A nanobody against the C-terminal domain of a U32 family peptidase

A tryptophan near the start of the target chain is the landmark of this site. It lies on a strand, in a patch that also includes leucines, a proline, a methionine and a glutamate. The target is a U32 family peptidase C-terminal domain-containing protein from Marinimicrobium alkaliphilum, possibly just one domain of it, and the binder is a 116-residue nanobody.

Target: QQWVAEPVAEQGGWTEVDAKNGFAVGDRLTLLTPAGNHTFTPTALRDKTGQPIERAPGSGHRVQLQLPEGCEPSMALVVREL

Starting nanobody: EVQLVESGGGLVQAGGSLGLSCSASGLTSSPYPMGWYRQAPGKQREFVARIRSSGTTAYADTVKGRFTISRDNAKNTVYLQMNSLKPEDTAVYYCSSLSLTLGAYWGQGTLVTVSS

Co-folded model of the target and the binder:
């Protein structure tokens, strides 16, 4: 696993994250929370302005992704599976 | 080896205030957000508030404006100041933290009872 993002805000069905390392549409990601972990594969990403992108750059860029239903991201970290 | 110990729970009248604290030991790597969940009888545990090591906070909508979370990184201690308490805030309050490598940690819980 590699830490790739921290959720920072929810916005209209999208979760804004602070990216720490690069990740892309199709990567196998896991949302780690105290209440449980949720593995998912994002099918879409957006930049901070809402424009579609295929890859999140690392180094603190803000990007948006959609989480599975029922996830509570406030106390979460996002990792990429190998 | 990670332990989280809550304190400060008790009985308080509606409209009153109560401060909780959570002392952590054994946390050796960052990032590790710390925060509070609560569980009322017969209900699922719900998120209340969290604070990251950077100081950035988040709150459940049901507590915004009434609860304040803060952190003393030197003591590995997180505080939850609860103001304007309502009977609906009655619950066991659990401290929690998350490690990237070891998963989640929970305290044993501290009961807060808000009487009308």
């Amino acid at each position: 696993q590699q830490w790739v993002a921290e959720p920072v805000a929810e916005q209209g069905g999208w979760t804004e994250v602070d990216a720490k390392n690069g990740f892309a549409v199709g990567d196998r990601l896991t949302l780690l929370t105290p209440a449980g972990n949720h593995t998912f594969t994002p099918t879409a990403l957006r930049d901070k302005t809402g424009q579609p992108i295929e890859r999140a750059p690392g180094s603190g860029h803000r990007v948006q992704l959609q989480l599975p239903e029922g996830c509570e991201p406030s106390m979460a970290l996002v990792v990429r599976e190998l | 080896e990670v332990q989280l110990v809550e304190s400060g729970g008790g009985l308080v009248q509606a409209g009153g205030s109560l401060g909780l604290s959570c002392s952590a030991s054994g946390l050796t790597s960052s990032p590790y957000p710390m925060g509070w969940y609560r569980q009322a009888p017969g209900k699922q545990r719900e998120f209340v508030a969290r604070i990251r090591s950077s100081g950035t906070t988040a709150y459940a909508d049901t507590v915004k404006g009434r609860f304040t979370i803060s952190r003393d990184n030197a003591k590995n201690t997180v505080y939850l100041q609860m103001n304007s308490l309502k009977p609906e805030d009655t619950a066991v309050y659990y401290c929690s933290s998350l490690s990237l490598t070891l998963g989640a940690y929970w305290g044993q819980g501290t009961l807060v009872t808000v009487s009308s």

All structures, and every verdict on whether binding rose, fell or held, came from computation rather than measurement. Numbering runs sequentially along each chain, without an antibody scheme.

In the starting model, CDR1 and CDR3 covered the target's strand residues W3, L32 and L77, while CDR2 reached E6 and the loop carrying S74 and M75. The nanobody's framework contributed too, with Y37 and W106 against target P34 and F47 against E72 and S74. Each variant was built from and compared with the best design so far, the reference.

Carrying P31→S + S97→D + L98→V, the binder was predicted to bind far worse than the starting design. In CDR1, P31 had rested on target W3. In CDR3, S97 had grazed M75, and L98 had lain against L32, T33, A76 and L77. The variant could not be placed reliably on the target. A shorter side chain at 98 or a charge beside methionine might each have been costly, but their effects could not be separated.

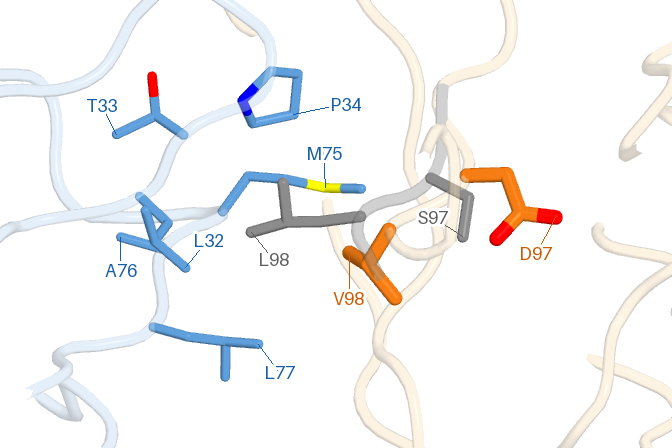
L98→V and S97→D laid onto the earlier pose near target L32, T33, M75 and L77, with old side chains gray, new ones orange and target residues blue. Each close-up shows one of several predicted models, with close polar atoms joined by dashes; the text follows the consensus of the predictions, so the two can differ.

With P31→T + R52→L + L100→I, predicted binding improved, and this became the reference. In CDR3, I100 kept the leucine's contacts with target W3 and L77 and added V79, plausibly a better fit to these nonpolar strand residues. T31 only brushed W3. In CDR2, L52 still touched E6 but gave up the arginine's salt bridge, so that ion pair was evidently dispensable.

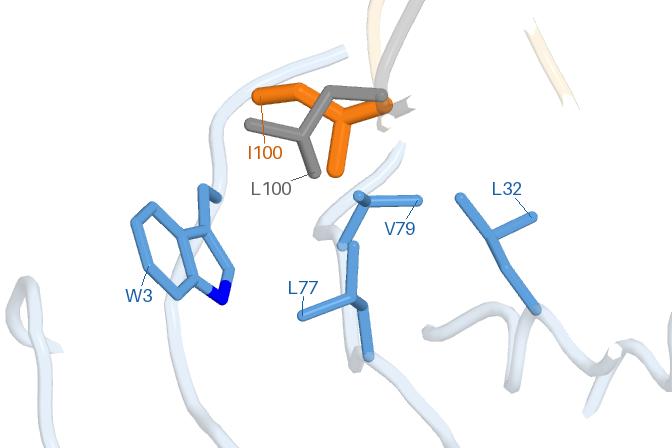
L100→I beside target W3, L32, L77 and V79.

For the S53→E + S96→N + L98→H variant, the computed interface was far weaker, and the swaps were dropped. S53 in CDR2 had made no consistent contact, S96 in CDR3 had touched target P34, and L98 had sat among T33, P34, M75, A76 and L77. No trustworthy pose emerged. A polar imidazole seems ill suited to that largely greasy spot, though the other swaps may have contributed.

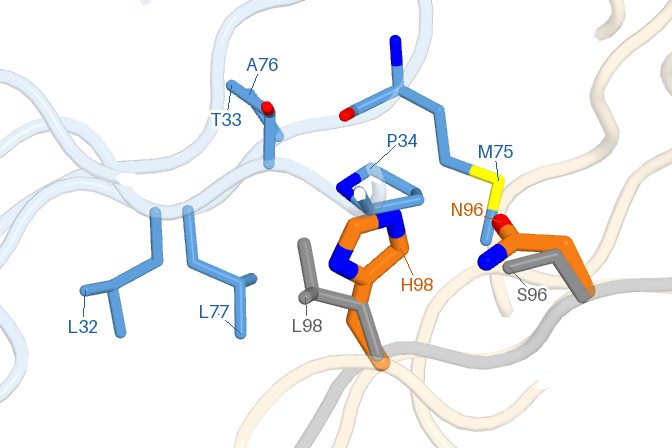
L98→H and S96→N laid onto the earlier pose near target T33, P34, M75 and L77.

Taken together, P33→L + A58→N appeared to favor binding in the model, and both were carried forward. In CDR1, L33 retained the proline's contacts with target M75 and L77 and extended to E6, as a longer side chain can. N58 in CDR2 just reached V8, where alanine had had no lasting partner. The binder's R50 and S53 also gained hydrogen bonds, to the P7 backbone and E6 respectively, so the benefit may have been partly indirect.

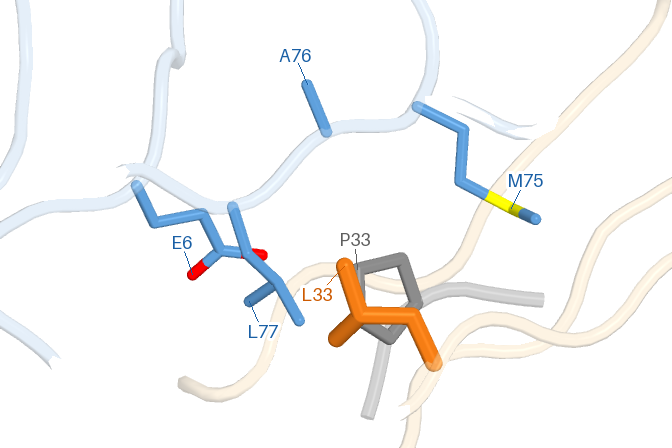
P33→L beside target E6, M75, A76 and L77.

Predicted affinity for M34→I + L52→S + T101→D was improved, making this the reference. The swapped residues themselves did little to explain it. I34 in CDR1 skimmed target M75 as methionine had, S52 lost the leucine's contacts with E6 and V8, and position 101 in CDR3 stayed clear of the target. Elsewhere, binder L33 gained A76, Y37 regained P34 and F47 reached M75, suggesting that the nanobody had settled slightly differently.

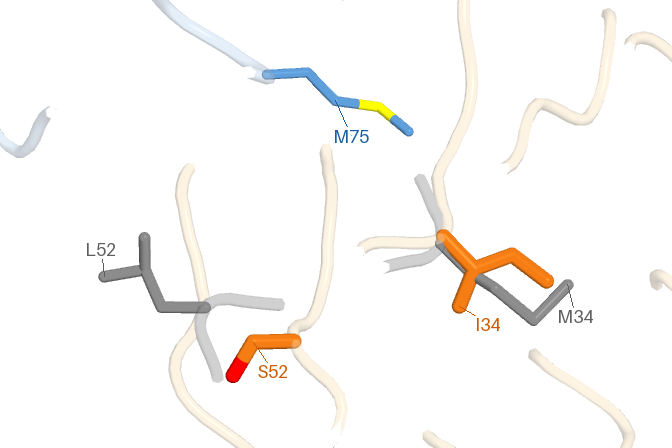
L52→S and M34→I with target M75, the old binder laid onto the new pose.

If L98→V + I100→S were made, binding would be expected to fall sharply, and the reference stood. V98 held on to target L32, T33 and P34 but lost M75, A76 and L77. S100 made only glancing contacts, with Q1, L32, L77 and V79, where isoleucine had pressed against W3, L32 and V79. The pose shifted as well. Shrinking both side chains probably left too little nonpolar surface to seat CDR3.

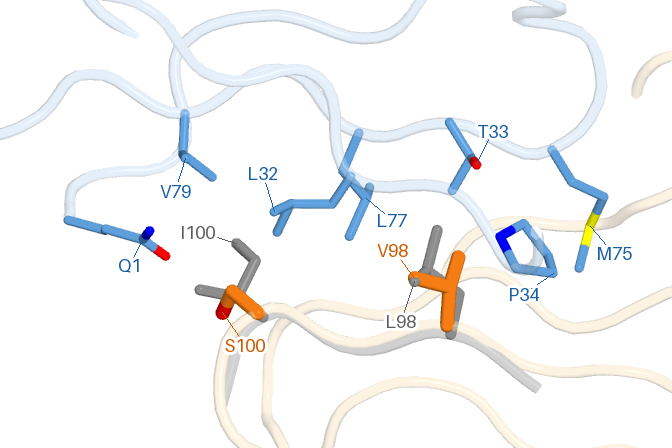
L98→V and I100→S among target Q1, L32, P34, M75, L77 and V79.

Carrying G35→P + R50→S + S96→G, the binder ranked far below the reference in predicted binding, with no dependable pose. R50 in CDR2 had formed a salt bridge with target E6, hydrogen-bonded to the S74 backbone and leaned on M75, a span that serine cannot cover. G35 in CDR1 and S96 had only grazed the target around M75. Proline could also have strained the nanobody's backbone, so the arginine cannot take all the blame.

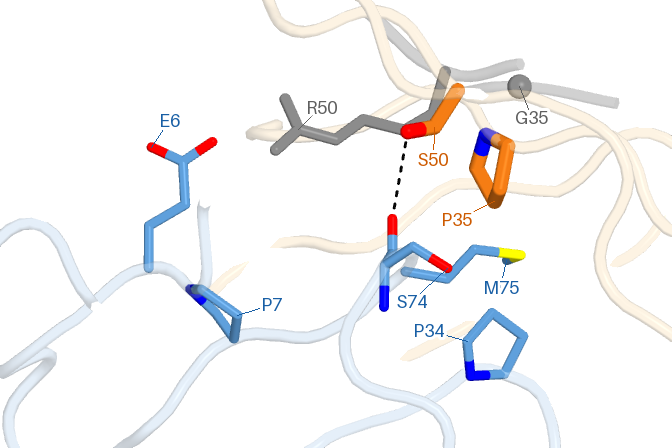
R50→S and G35→P near target E6, P7, S74 and M75.

As for T31→I, computed binding was essentially unaffected, and threonine stayed. Both residues lay against target W3, while the binder's I100 lost touch with L32. Trading a hydroxyl for more hydrocarbon found no new partner, which suggests that greasiness alone earned little here.

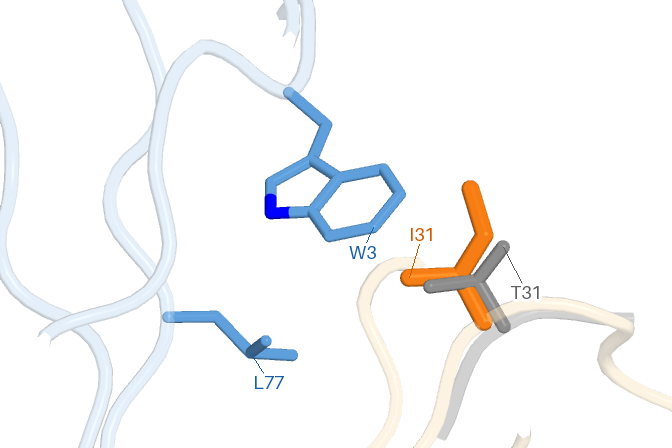
T31→I beside target W3 and L77.

For the T31→P + A104→G variant, the interface was predicted to bind about as before, so the reference was unchanged. Proline met target W3 just as threonine had. In CDR3, removing the methyl group at 104 reduced the contact with P34 to a light touch, and binder I100 exchanged L32 and V79 for L77. These small rearrangements seemed to be tolerated.

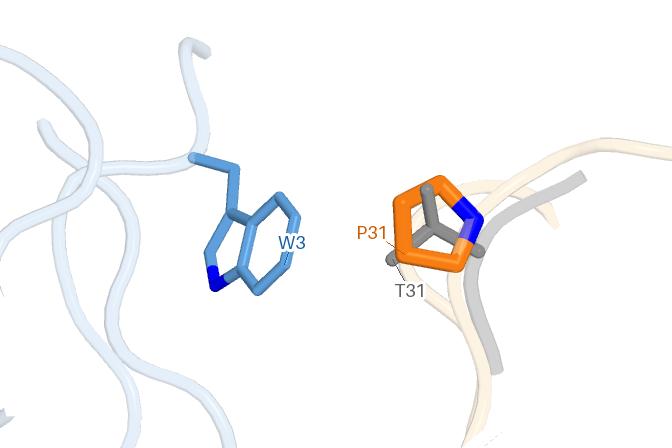
T31→P beside target W3.

Taken on its own, L33→T strongly disfavored modelled binding and was rejected. Leucine had spanned target M75, A76 and L77, whereas the shorter, more polar threonine reached only M75. The binder's R50 also lost its salt bridge to E6. New hydrogen bonds from S52 and S54 to E6 did not compensate, suggesting that nonpolar coverage here was worth more than extra polar contacts nearby.

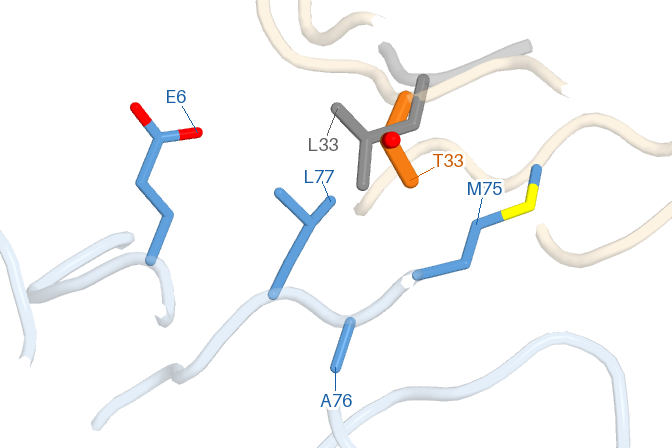
L33→T beside target E6, M75, A76 and L77.

Computed affinity for L33→I + R50→H was badly compromised, and neither swap was kept. I33 touched the same target residues as leucine, M75, A76 and L77. H50 preserved the hydrogen bond to the S74 backbone and the M75 contact, but lost the salt bridge to E6. That points toward the arginine's charge and reach, since histidine is shorter and mostly neutral, although isoleucine's different branching may also have mattered.

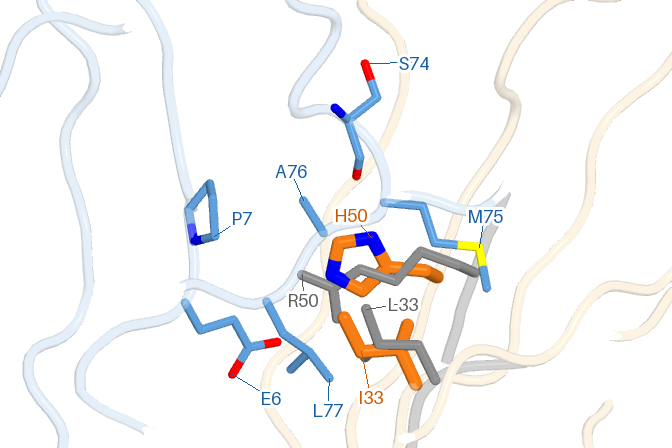
L33→I and R50→H near target E6, S74, M75, A76 and L77.

With N58→M + S96→G, the model expected weaker binding, so the reference remained. By this stage N58 was hydrogen-bonded to the backbone of target S74. Methionine lay against V8 and S74 but could not replace that bond. G96 lost the serine's light contact with P34, as binder Y37 and L98 also drew away from that proline. Either loss could have contributed.

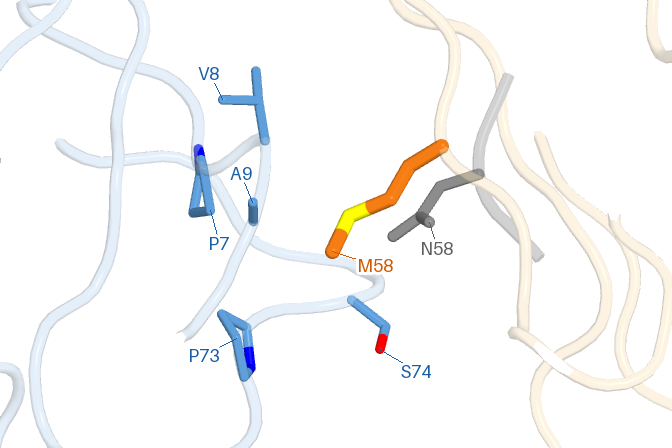
N58→M near target P7, V8, P73 and S74.

Carrying L98→M alone, the binder was predicted to bind far worse, and leucine was retained. Methionine kept target L32, T33 and P34 but let go of M75, A76 and L77, much as valine had. Since methionine is hydrophobic and no shorter, the likely issue was shape. Leucine's forked tip seemed able to meet both stretches of the target at once.

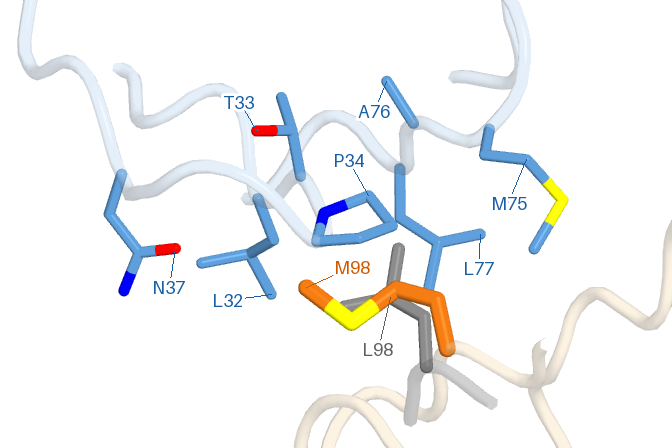
L98→M among target L32, T33, P34, M75, A76 and L77.

On making S96→D + A104→Y, predicted binding suffered, and the pair was set aside. Y104 touched only target P34, as alanine had, while D96 lost P34 and merely skimmed M75. Framework Y37 parted from both residues, and F47 from M75. The added bulk, or a carboxylate in nonpolar surroundings, may have eased the framework off the target.

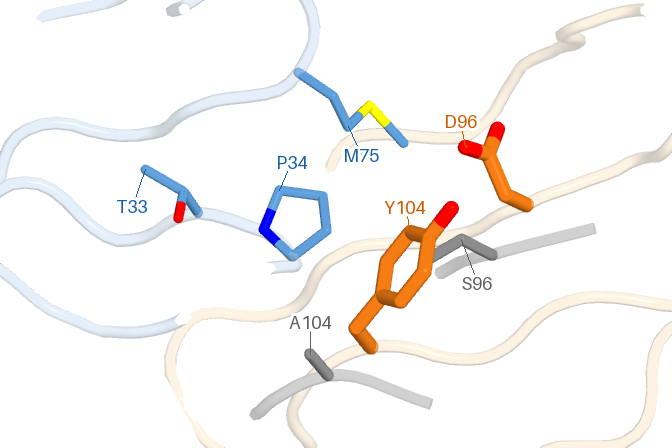
A104→Y and S96→D near target T33, P34 and M75.

For the L33→M + N58→D + L98→F variant, the modelled interface was far poorer, with no credible docking, and it went no further. Both binder leucines covering target M75, A76 and L77 had been replaced together. Phenylalanine may have been too bulky, and aspartate lacks the amide with which N58 could donate a hydrogen bond to the S74 backbone. The individual costs remained unknown.

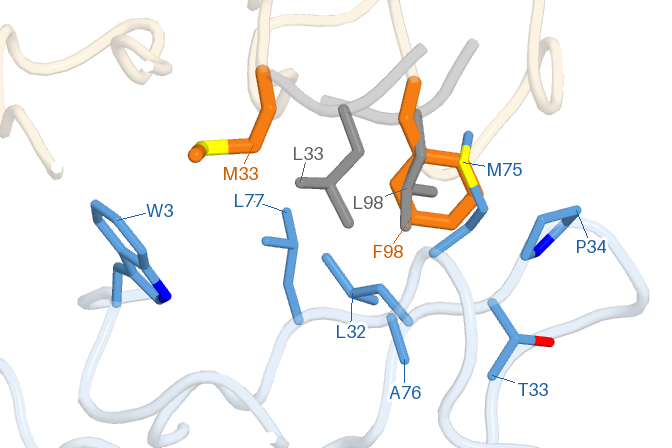
L98→F and L33→M near target W3, L32, P34, M75 and L77.

As a set, N58→L + L98→I + A104→V appeared to disfavor computed binding, leaving the reference in place. L58 traded the hydrogen bond to target S74 for nonpolar contact with V8 and S74. I98 kept L32, T33 and M75 but lost P34, A76 and L77, and V104 simply maintained the alanine's P34 contact. Even leucine's isomer did not reproduce its coverage, though the lost hydrogen bond may have shared responsibility.

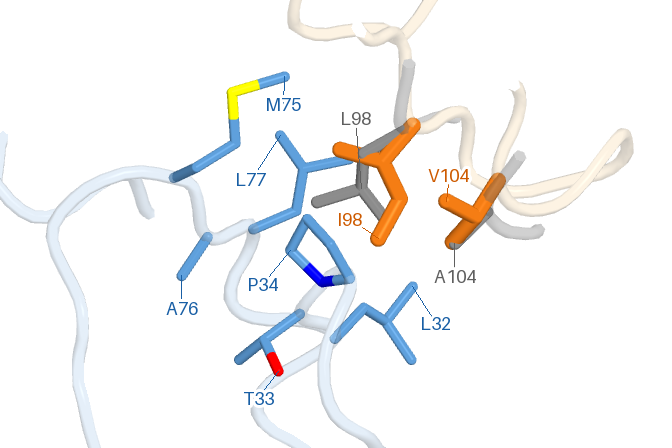
L98→I and A104→V near target L32, T33, P34, M75 and L77.

Predicted affinity for T31→Y was improved, and the swap was adopted. Threonine had touched only target W3. Tyrosine lay against W3, E6 and L77 and hydrogen-bonded to E6, while binder T56 gave up its own bond to that glutamate. A long aromatic side chain with a polar tip apparently served both the nonpolar patch and its acidic neighbor, which isoleucine and proline had not done.

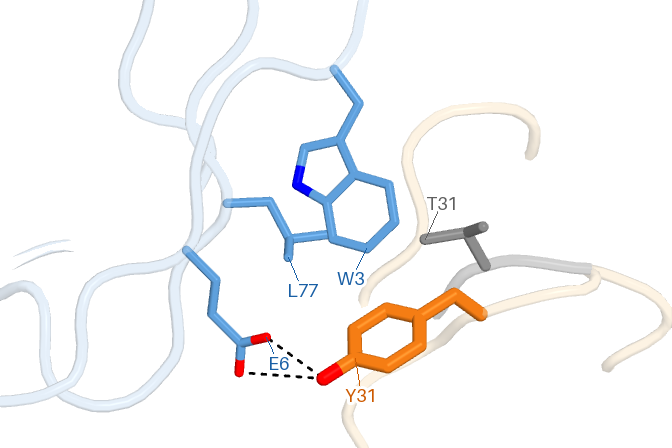
T31→Y beside target W3, E6 and L77.

That variant was the best overall, with a confidently modelled interface and far better predicted binding than the start. Relative to the starting nanobody it carried P31→Y + P33→L + M34→I + R52→S + A58→N + L100→I + T101→D.

Final nanobody: EVQLVESGGGLVQAGGSLGLSCSASGLTSSYYLIGWYRQAPGKQREFVARISSSGTTNYADTVKGRFTISRDNAKNTVYLQMNSLKPEDTAVYYCSSLSIDLGAYWGQGTLVTVSS

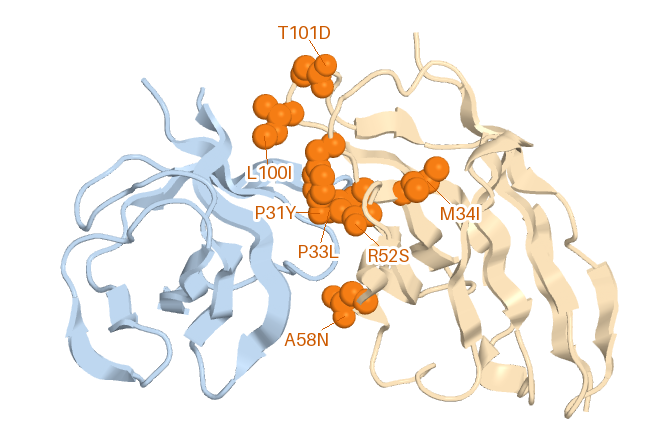
The whole final complex, with the target pale blue, the binder pale orange and side chains that differ from the start as orange spheres.

Against this target, the predictions favored well-fitted nonpolar side chains with a few precise polar contacts. Binder L98 bridged target L32–P34 and M75–L77, and L33 covered M75–L77 as well. Single swaps at each supported keeping leucine. Tyrosine was preferred at 31, joining W3 and L77 to E6, and isoleucine suited 100, against W3 and V79. Framework Y37, F47 and W106, never varied, enclosed P34 and M75.

On the polar side, the models favored arginine at 50 for E6 and the S74 backbone, and asparagine at 58 for the same backbone, though neither was tested alone. Small, uncharged residues looked safest at 96 and 104, beside P34. The predictions argued against shortening or reshaping the two leucines, removing the charge at 50, or bringing acidic side chains up against M75.